# Designing a minibinder against PhnH

A tyrosine sat on a target helix, with polar side chains toward one end and leucines and a methionine toward the other. The target was the phosphonate C-P lyase system protein PhnH from Sporomusaceae, and the binder was a 78-residue minibinder. All structures and effects on binding were computed rather than measured, and may be mistaken.

Target sequence: MMDLDMTHDIQRVYRKLLNCMSRPGLIENISSESQKVDITIDMSKHLLTILFTVLDGEVTFHLPALKDSELIKKINHLTYAKNAILQQADYIIVNKGATQSELLAAFGQAKVGTLMDPQNSATLILEVEAINGGQQLALSGPGIEHKNYVDVTGSFEWIGIRTEKNIEFPLGVDMMIVDETGNIICLPRTTQIVHQEVQ

Starting binder: MDVYEEFDKIEIALEEAEEAGEEDDLKKFRRAIRDVRKFALYFITFVDAFPADDVDKELRERMRKVMDQLDDLVDEVN

Computed backbone of the complex, before any changes:
């Protein structure tokens, strides 16, 4: 099928995702692993590699922009994860084909967990154009000593709706963000984001 | 939510992976590794929802040990 090692390469990707969750704003790159993906699919190989890492038969997913049932079947075949409606999905995948209104609906309908089980919540995986070091976003909160800074370039306006969704801690949603070159960052629900005006 | 009970799920899954590795049961091993990964990722997203006392320092050290052991187990495959 492909040269990607579902044991060793996926462990490396997993450790990068874990590092990004524990240190929000840390940029990791997964292209060393994702370049080994040789599957014809209408999806970024970087995004697919993240799905190989987080999806399995015990979780559900939803793609708001997905208009092709063949892509849903292929993701299920490759990962054994089941498709679900937005309100029930463990992973909501907002790829570059999605519209702004589909992103807003994804945040609006995403499950946020319960006070007893706040981990029973959605993780949104957002595909963007670029992630770079920079001053556009100032990040603070757990896992950040003072401030971390990152630039996220893309067509989506997501910060405001994310802030609203995560207003009642411990309820909320977490995010993984991947760009076109395989850079990733993660934003747990506890991370505070201030969009800085750059002159 | 009991922070130690949630962390125990991670360590239990790791023990299951170690046992499966010793039994040379590859199917059980892969499942247990997936469980460790899933539970640890969920846990790290909520680590600051727990009381700040010695809990944070203790659980961070235990997580470091779990991740080192997970790496060792994965490296032993093949």
């Amino acid at each position: 099928m492909m040269d990607l090692d579902m044991t060793h390469d996926i462990q490396r990707v997993y450790r990068k995702l874990l590092n990004c969750m524990s240190r929000p704003g840390l940029i990791e790159n997964i292209s060393s692993e994702s370049q080994k993906v040789d599957i014809t699919i209408d999806m970024s190989k970087h995004l697919l590699t993240i799905l190989f890492t987080v999806l399995d038969g015990e979780v559900t997913f939803h793609l708001p922009a997905l208009k092709d049932s063949e892509l849903i079947k292929k993701i299920n075949h490759l990962t054994y994860a089941k498709n679900a409606i937005l309100q029930q999905a463990d992973y909501i995948i907002v790829n570059k084909g999605a519209t702004q209104s589909e992103l807003l609906a994804a945040f609006g309908q995403a499950k946020v967990g319960t006070l007893m089980d706040p981990q029973n919540s959605a993780t949104l995986i957002l595909e963007v154009e670029a992630i770079n070091g920079g001053q556009q976003l100032a990040l603070s909160g757990p896992g950040i000593e003072h401030k971390n800074y990152v630039d996220v370039t893309g067509s989506f306006e997501w910060i405001g709706i994310r802030t609203e969704k995560n207003i009642e801690f411990p309820l909320g949603v977490d995010m993984m963000i991947v760009d076109e070159t395989g850079n990733i960052i993660c934003l747990p629900r506890t991370t505070q984001i201030v969009h800085q005006e750059v002159q | 939510m009991d922070v130690y009970e949630e962390f125990d799920k991670i360590e239990i899954a790791l023990e299951e992976a170690e046992e499966a590795g010793e039994e040379d049961d590859l199917k059980k091993f892969r499942r247990a590794i997936r469980d460790v990964r899933k539970f640890a990722l969920y846990f790290i997203t909520f680590v600051d929802a727990f009381p700040a006392d010695d809990v944070d320092k203790e659980l961070r050290e235990r997580m470091r040990k779990v991740m080192d052991q997970l790496d060792d187990l994965v490296d032993e495959v093949n």

The tyrosine was the target's Y14. The binder faced the site with its second and third helices, and each mutant was made from the running best, initially the starting design. Edited positions always belong to the binder, and the residues they contact to the target.

## The helix around Y14 and the nearby acidic loop

The first mutant changed R to T at position 37, in the second helix. The arginine had packed against the target's Q11 and Y14 and hydrogen-bonded to both, and to the T7 backbone. With this edit, predicted binding suffered. Threonine kept only the Y14 packing, probably being too short to reach Q11.

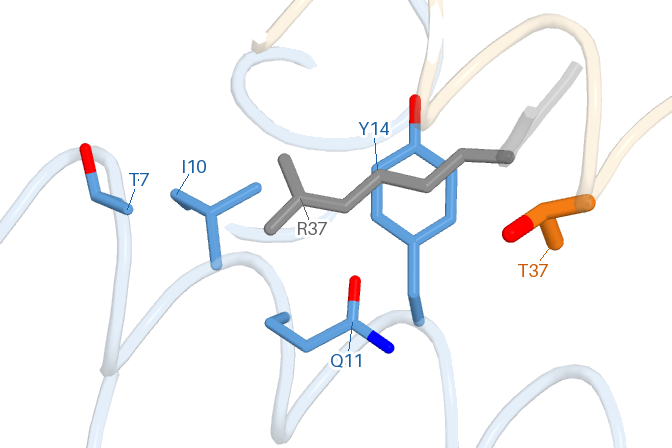
R to T at position 37 near T7, I10, Q11 and Y14, with the old side chain gray, the new one orange and target residues blue. The close-ups each come from a single predicted structure, whose polar contacts are dashed; the description keeps to bonds found in a majority of the models.

Next came D to N at position 71, in the third helix, where aspartate had made a hydrogen bond to Q11 and a salt bridge with R15. Compared with the running best, this was predicted to reduce affinity sharply. No reliable binding arrangement emerged. Asparagine is similar in size but neutral, which suggested that the charge mattered.

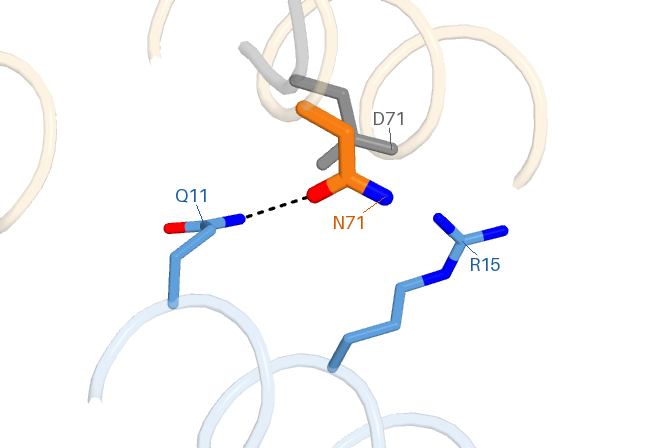
D to N at position 71, with the target's Q11 and R15.

Another mutant changed R to Y at position 34, where arginine had rested against the target's loop residue D56. Following this edit, the modelled complex was about equally stable. Tyrosine packed against V54, D56 and V59 and hydrogen-bonded to the V54 backbone, apparently a fair substitute. The edit was not retained.

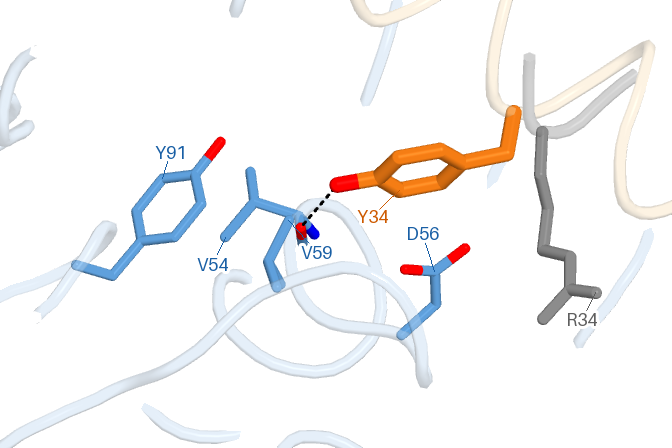
R to Y at position 34, with the target's V54, D56, V59 and Y91.

Two edits came together: M to Y at position 67, which had touched R15 and L18, and D to H at position 71, the partner of Q11 and R15. Predicted binding suffered. The binder sat differently, with its H71 hydrogen-bonded to the target's R23 and its Y67 lacking a lasting contact. Losing the salt bridge may have contributed, but neither edit was isolated.

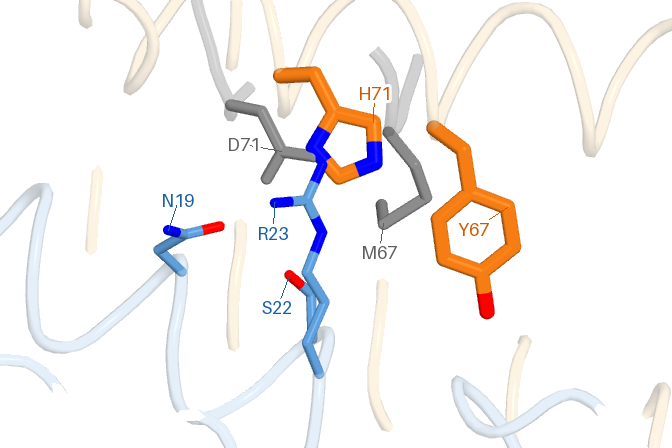
D to H at position 71 and M to Y at position 67 near the target's N19, S22 and R23, with the old binder overlaid on the new pose.

## The outer edges of the site

One mutant combined I to A at position 44, F to L at position 46 and V to S at position 77. The isoleucine had touched L18 and S22, the phenylalanine P118, Q119 and R189, and the valine T7 and H8. The combination was predicted to reduce affinity relative to the running best. The binder shifted, bringing A44 to the target's F169 and S77 to its R15, while L46 had no consistent partner. Shrinking these side chains together plausibly loosened the fit.

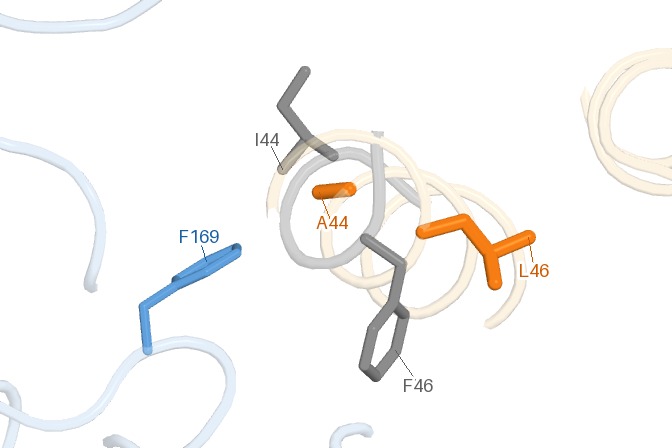
F to L at position 46 and I to A at position 44 near the target's F169, with the old binder overlaid on the new pose.

The next edit was R to M at position 30, where arginine had only grazed T7. Afterwards the modelled complex was more stable, and this mutant became the running best. Methionine also just brushed T7, so the contacts did not explain the gain.

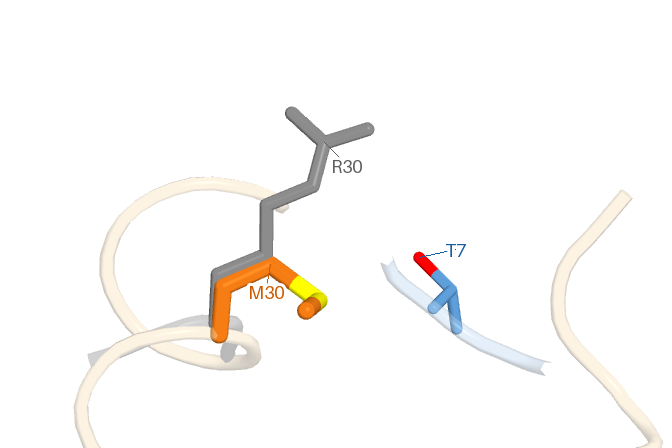
R to M at position 30, with the target's T7.

## Q11, R15 and the flanking contacts

On this background, D to N at position 71 was tried again, with aspartate still engaging Q11 and R15. Predicted binding suffered greatly. Asparagine kept the Q11 hydrogen bond but merely packed against R15. The binder's D68 formed a salt bridge with R15 instead, apparently without making up for the charge lost at 71.

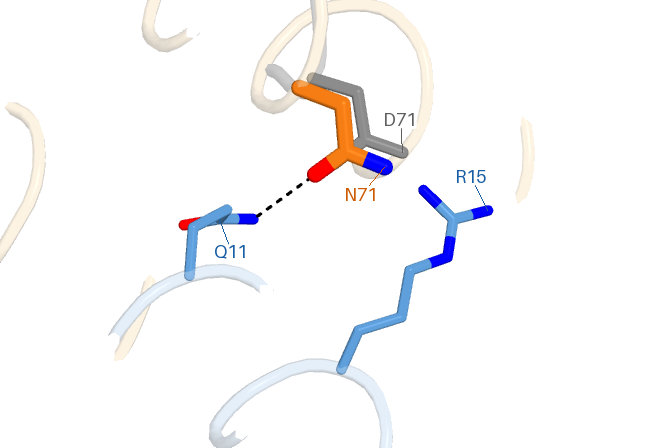
D to N at position 71, beside the target's Q11 and R15.

Then came F to Q at position 46, where the ring had lain against P118 and R189. This was predicted to lower affinity. Glutamine only skimmed F169, P170 and R189. A polar amide probably suited the proline ring and the arginine's hydrocarbon stem poorly.

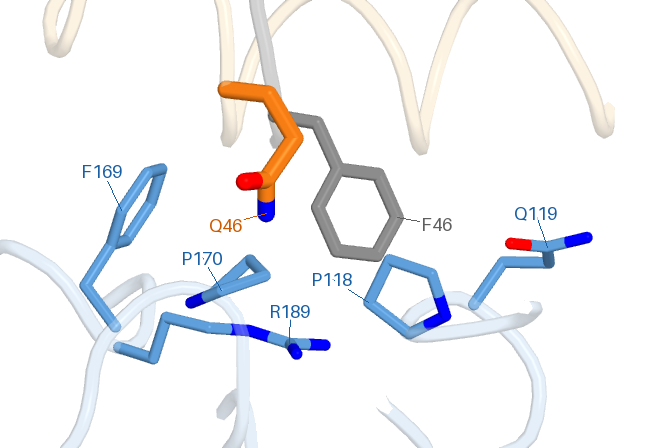
F to Q at position 46, with the target's P118, Q119, F169, P170 and R189.

Another mutant changed A to M at position 40, which had lightly touched Y14 and L18. The resulting complex was computed to be less stable. Methionine made no closer contact, and although the binder gained contacts elsewhere, these left the decline unexplained.

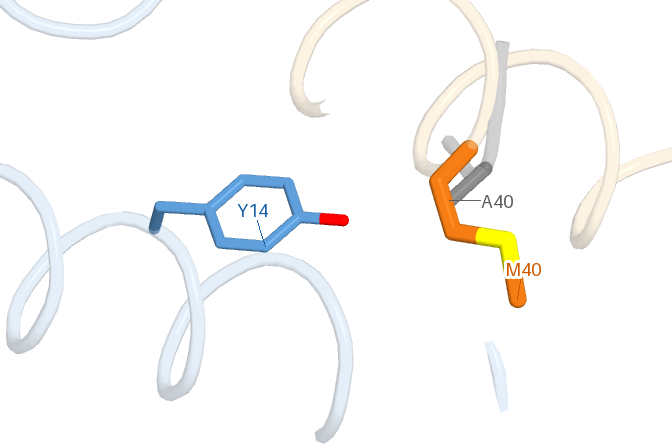
A to M at position 40, with the target's Y14.

The edit D to N at position 75 replaced an aspartate that had scarcely reached H8. Predicted binding was essentially unaffected, and the running best stayed. Asparagine was equally peripheral, so this charge seemed dispensable, unlike that at 71.

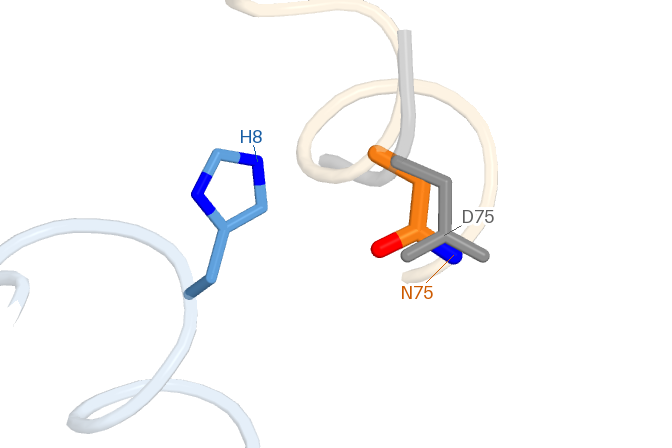
D to N at position 75, with the target's H8.

The following mutant joined F to L at position 46, L to P at position 70 and V to E at position 74. The old residues had packed, respectively, against P118 and R189, against Q11, and against T7, H8 and Q11. Compared with the running best, affinity was predicted to fall steeply. No dependable complex was obtained. Proline may have disrupted the third helix, and glutamate put a charge into a packing position, but their effects could not be separated.

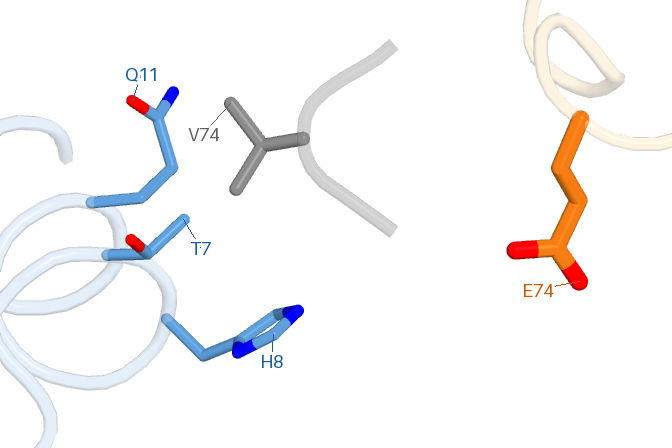
V to E at position 74 near the target's T7, H8 and Q11, with the mutant overlaid on the earlier design's pose.

## The hydrophobic patch and its polar neighbors

Next was L to F at position 41, where leucine had contacted L18 and M21. Following this edit, the modelled complex was more stable, making it the running best. Phenylalanine kept those contacts and also reached Y14, L17 and M176. The broader ring probably filled this hydrophobic patch more completely.

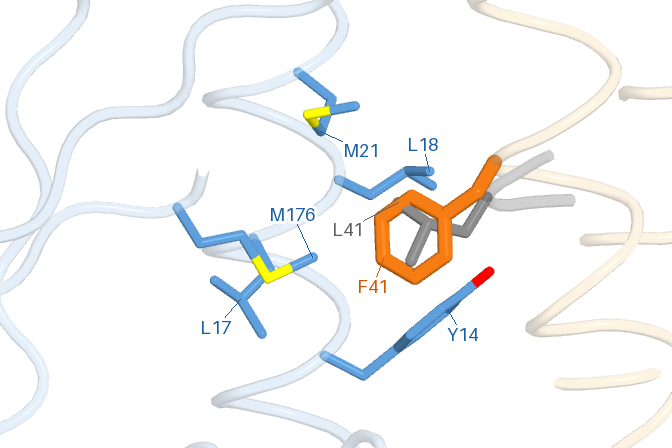
L to F at position 41, with the target's Y14, L17, L18, M21 and M176.

A double mutant carried R to K at position 37 and K to M at position 38. The arginine had hydrogen-bonded to Q11 and Y14, and the lysine had formed a salt bridge with D56. Predicted binding suffered badly, and the binder could not be placed with confidence. Lysine lacks arginine's flat bonding group and methionine cannot form a salt bridge, so either edit could have been responsible.

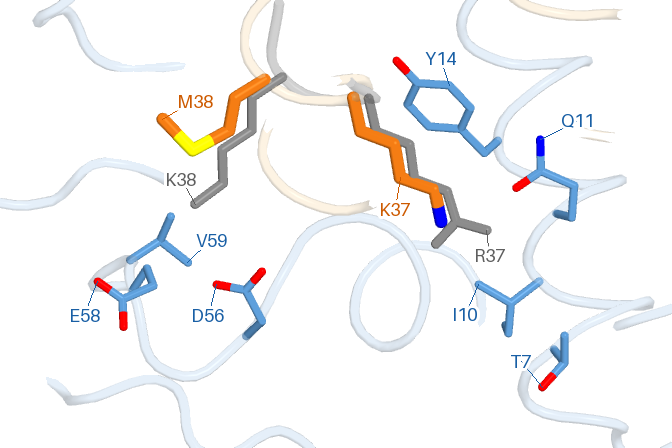
R to K at position 37 and K to M at position 38, with the target's T7, I10, Q11, Y14, D56, E58 and V59.

The edit D to E at position 71 lengthened the acid that bridged Q11 and R15. It was predicted to reduce affinity greatly. Glutamate kept the R15 salt bridge but lost the Q11 hydrogen bond. Together with the asparagine mutants, this suggested that the position needed both aspartate's charge and its short reach.

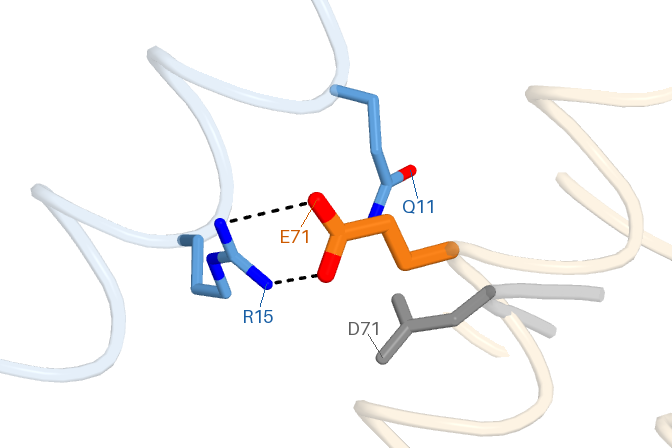
D to E at position 71, with the target's Q11 and R15.

Another mutant combined R to Y at position 37, D to L at position 48 and M to Q at position 67. The arginine had engaged Q11 and Y14, the aspartate had no regular partner, and the methionine had touched Y14. The modelled complex was more stable, and all three edits entered the running best. Tyrosine kept a Q11 hydrogen bond and lay along Q11, Y14, R15 and L18. Glutamine packed against R15 and L18 and hydrogen-bonded to R15 and N19, while leucine just grazed P142. Fuller coverage of the target helix may have helped, though no single edit could be credited.

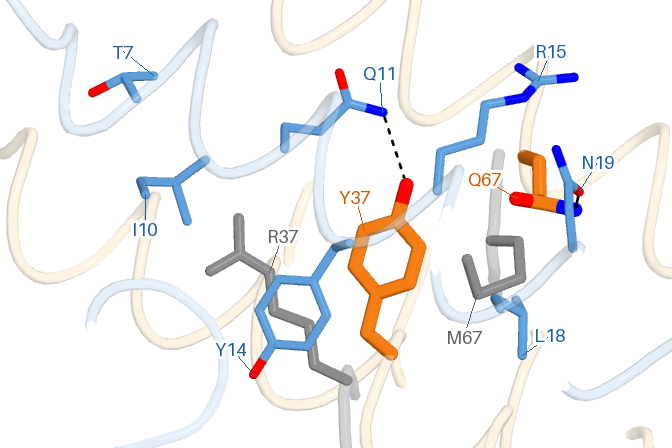
R to Y at position 37 and M to Q at position 67, with the target's T7, I10, Q11, Y14, R15, L18 and N19.

Then A to S at position 40 was paired with F to I at position 46. Alanine had touched L18, and phenylalanine P118, Q119, F169, P170 and R189. Predicted binding improved, and the pair joined the running best. Serine kept the L18 contact and added a hydrogen bond to Y14, while isoleucine retained P118 and R189. A small hydroxyl at 40 and continued nonpolar packing at 46 could account for this, but neither was tested alone.

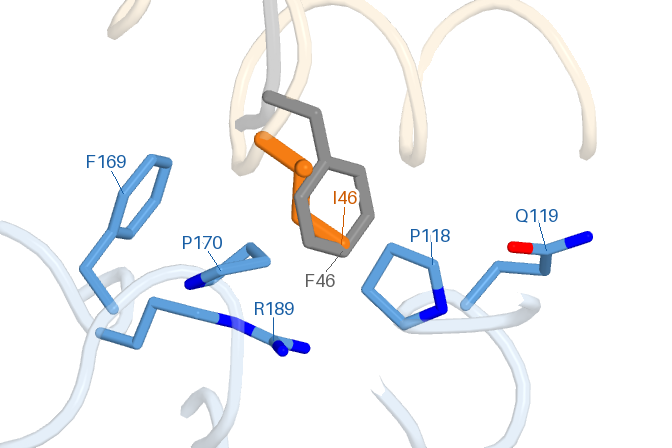
F to I at position 46, with the target's P118, Q119, F169, P170 and R189.

## The acidic loop and the start of the target helix

The edit R to P at position 34 replaced an arginine that now formed a salt bridge with D56 and hydrogen-bonded to the backbone of T53 and L55. Relative to the running best, it was predicted to weaken affinity severely. Proline hardly reached Y14 or D56, and the binder's S40 and Q67 lost their hydrogen bonds to Y14. Unlike arginine or tyrosine, proline could not donate a hydrogen bond to the loop, and it may have distorted the second helix.

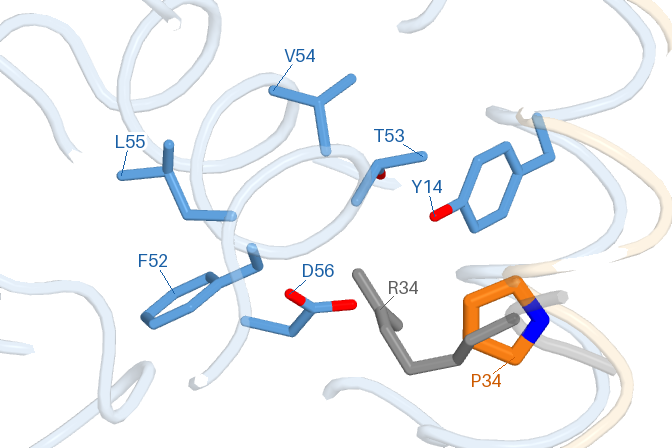
R to P at position 34, with the target's Y14, F52, T53, V54, L55 and D56.

In the edit V to H at position 74, the old valine had nestled against T7, H8 and Q11, with a backbone hydrogen bond to H8. The mutant complex was computed to be much less stable. Histidine touched H8 and Q11 but lost T7 and the backbone bond, and the binder's S40 and Q67 again lost their bonds to Y14. The larger, polar ring probably fitted this corner poorly.

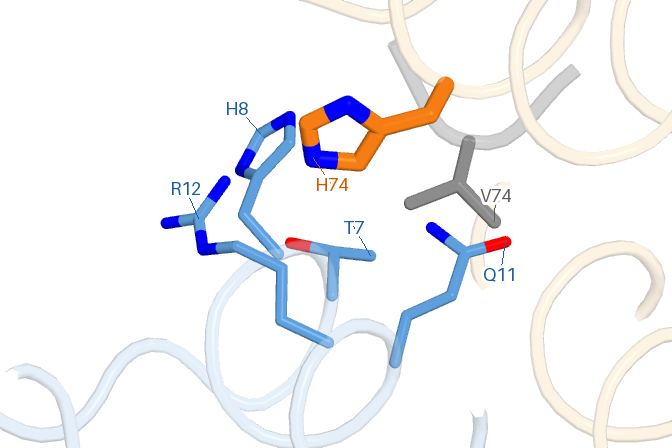
V to H at position 74, with the target's T7, H8, Q11 and R12.

## What the target wants from a binder

The best design overall carried M30, Y37, S40, F41, I46, L48 and Q67. Its predicted binding was far better than that of the starting design, and its interface was modelled with confidence.

Final binder: MDVYEEFDKIEIALEEAEEAGEEDDLKKFMRAIRDVYKFSFYFITIVLAFPADDVDKELRERMRKVQDQLDDLVDEVN

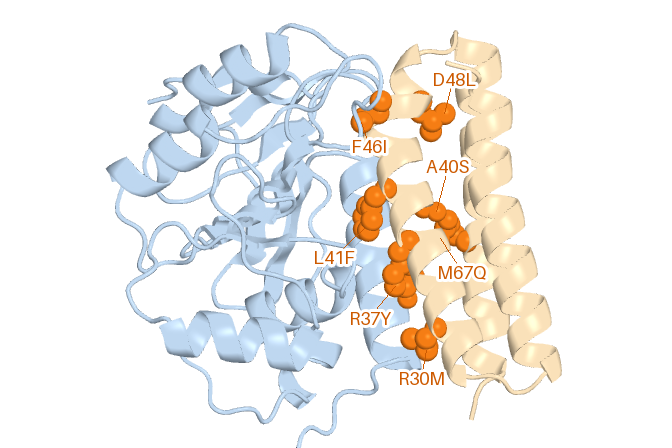
The whole final complex, with the target pale blue, the binder pale orange and side chains that differ from the start as orange spheres.

Along the target helix, the predictions favored aspartate at binder position 71 to engage both Q11 and R15, a compact nonpolar valine at 74 against T7 and H8, and phenylalanine at 41 in the patch formed by Y14, L17, L18, M21 and M176. Position 37 suited a large side chain able to cover Y14 and hydrogen-bond to Q11. Serine at 40 and glutamine at 67 bonded to Y14 in the final model, although each arrived alongside other edits.

On the flanks, the predictions favored a long hydrogen-bond donor at 34 to reach the target's loop, and a hydrophobic residue at 46 against P118 and R189. The binder's K38 complemented the target's D56 and E58, though its contribution was not isolated. Methionine was preferred to arginine at 30 for unclear reasons.

The predictions argued against neutralizing or lengthening the acid at 71, and against threonine at 37, methionine at 40, glutamine at 46, histidine at 74 and proline within the binding helices.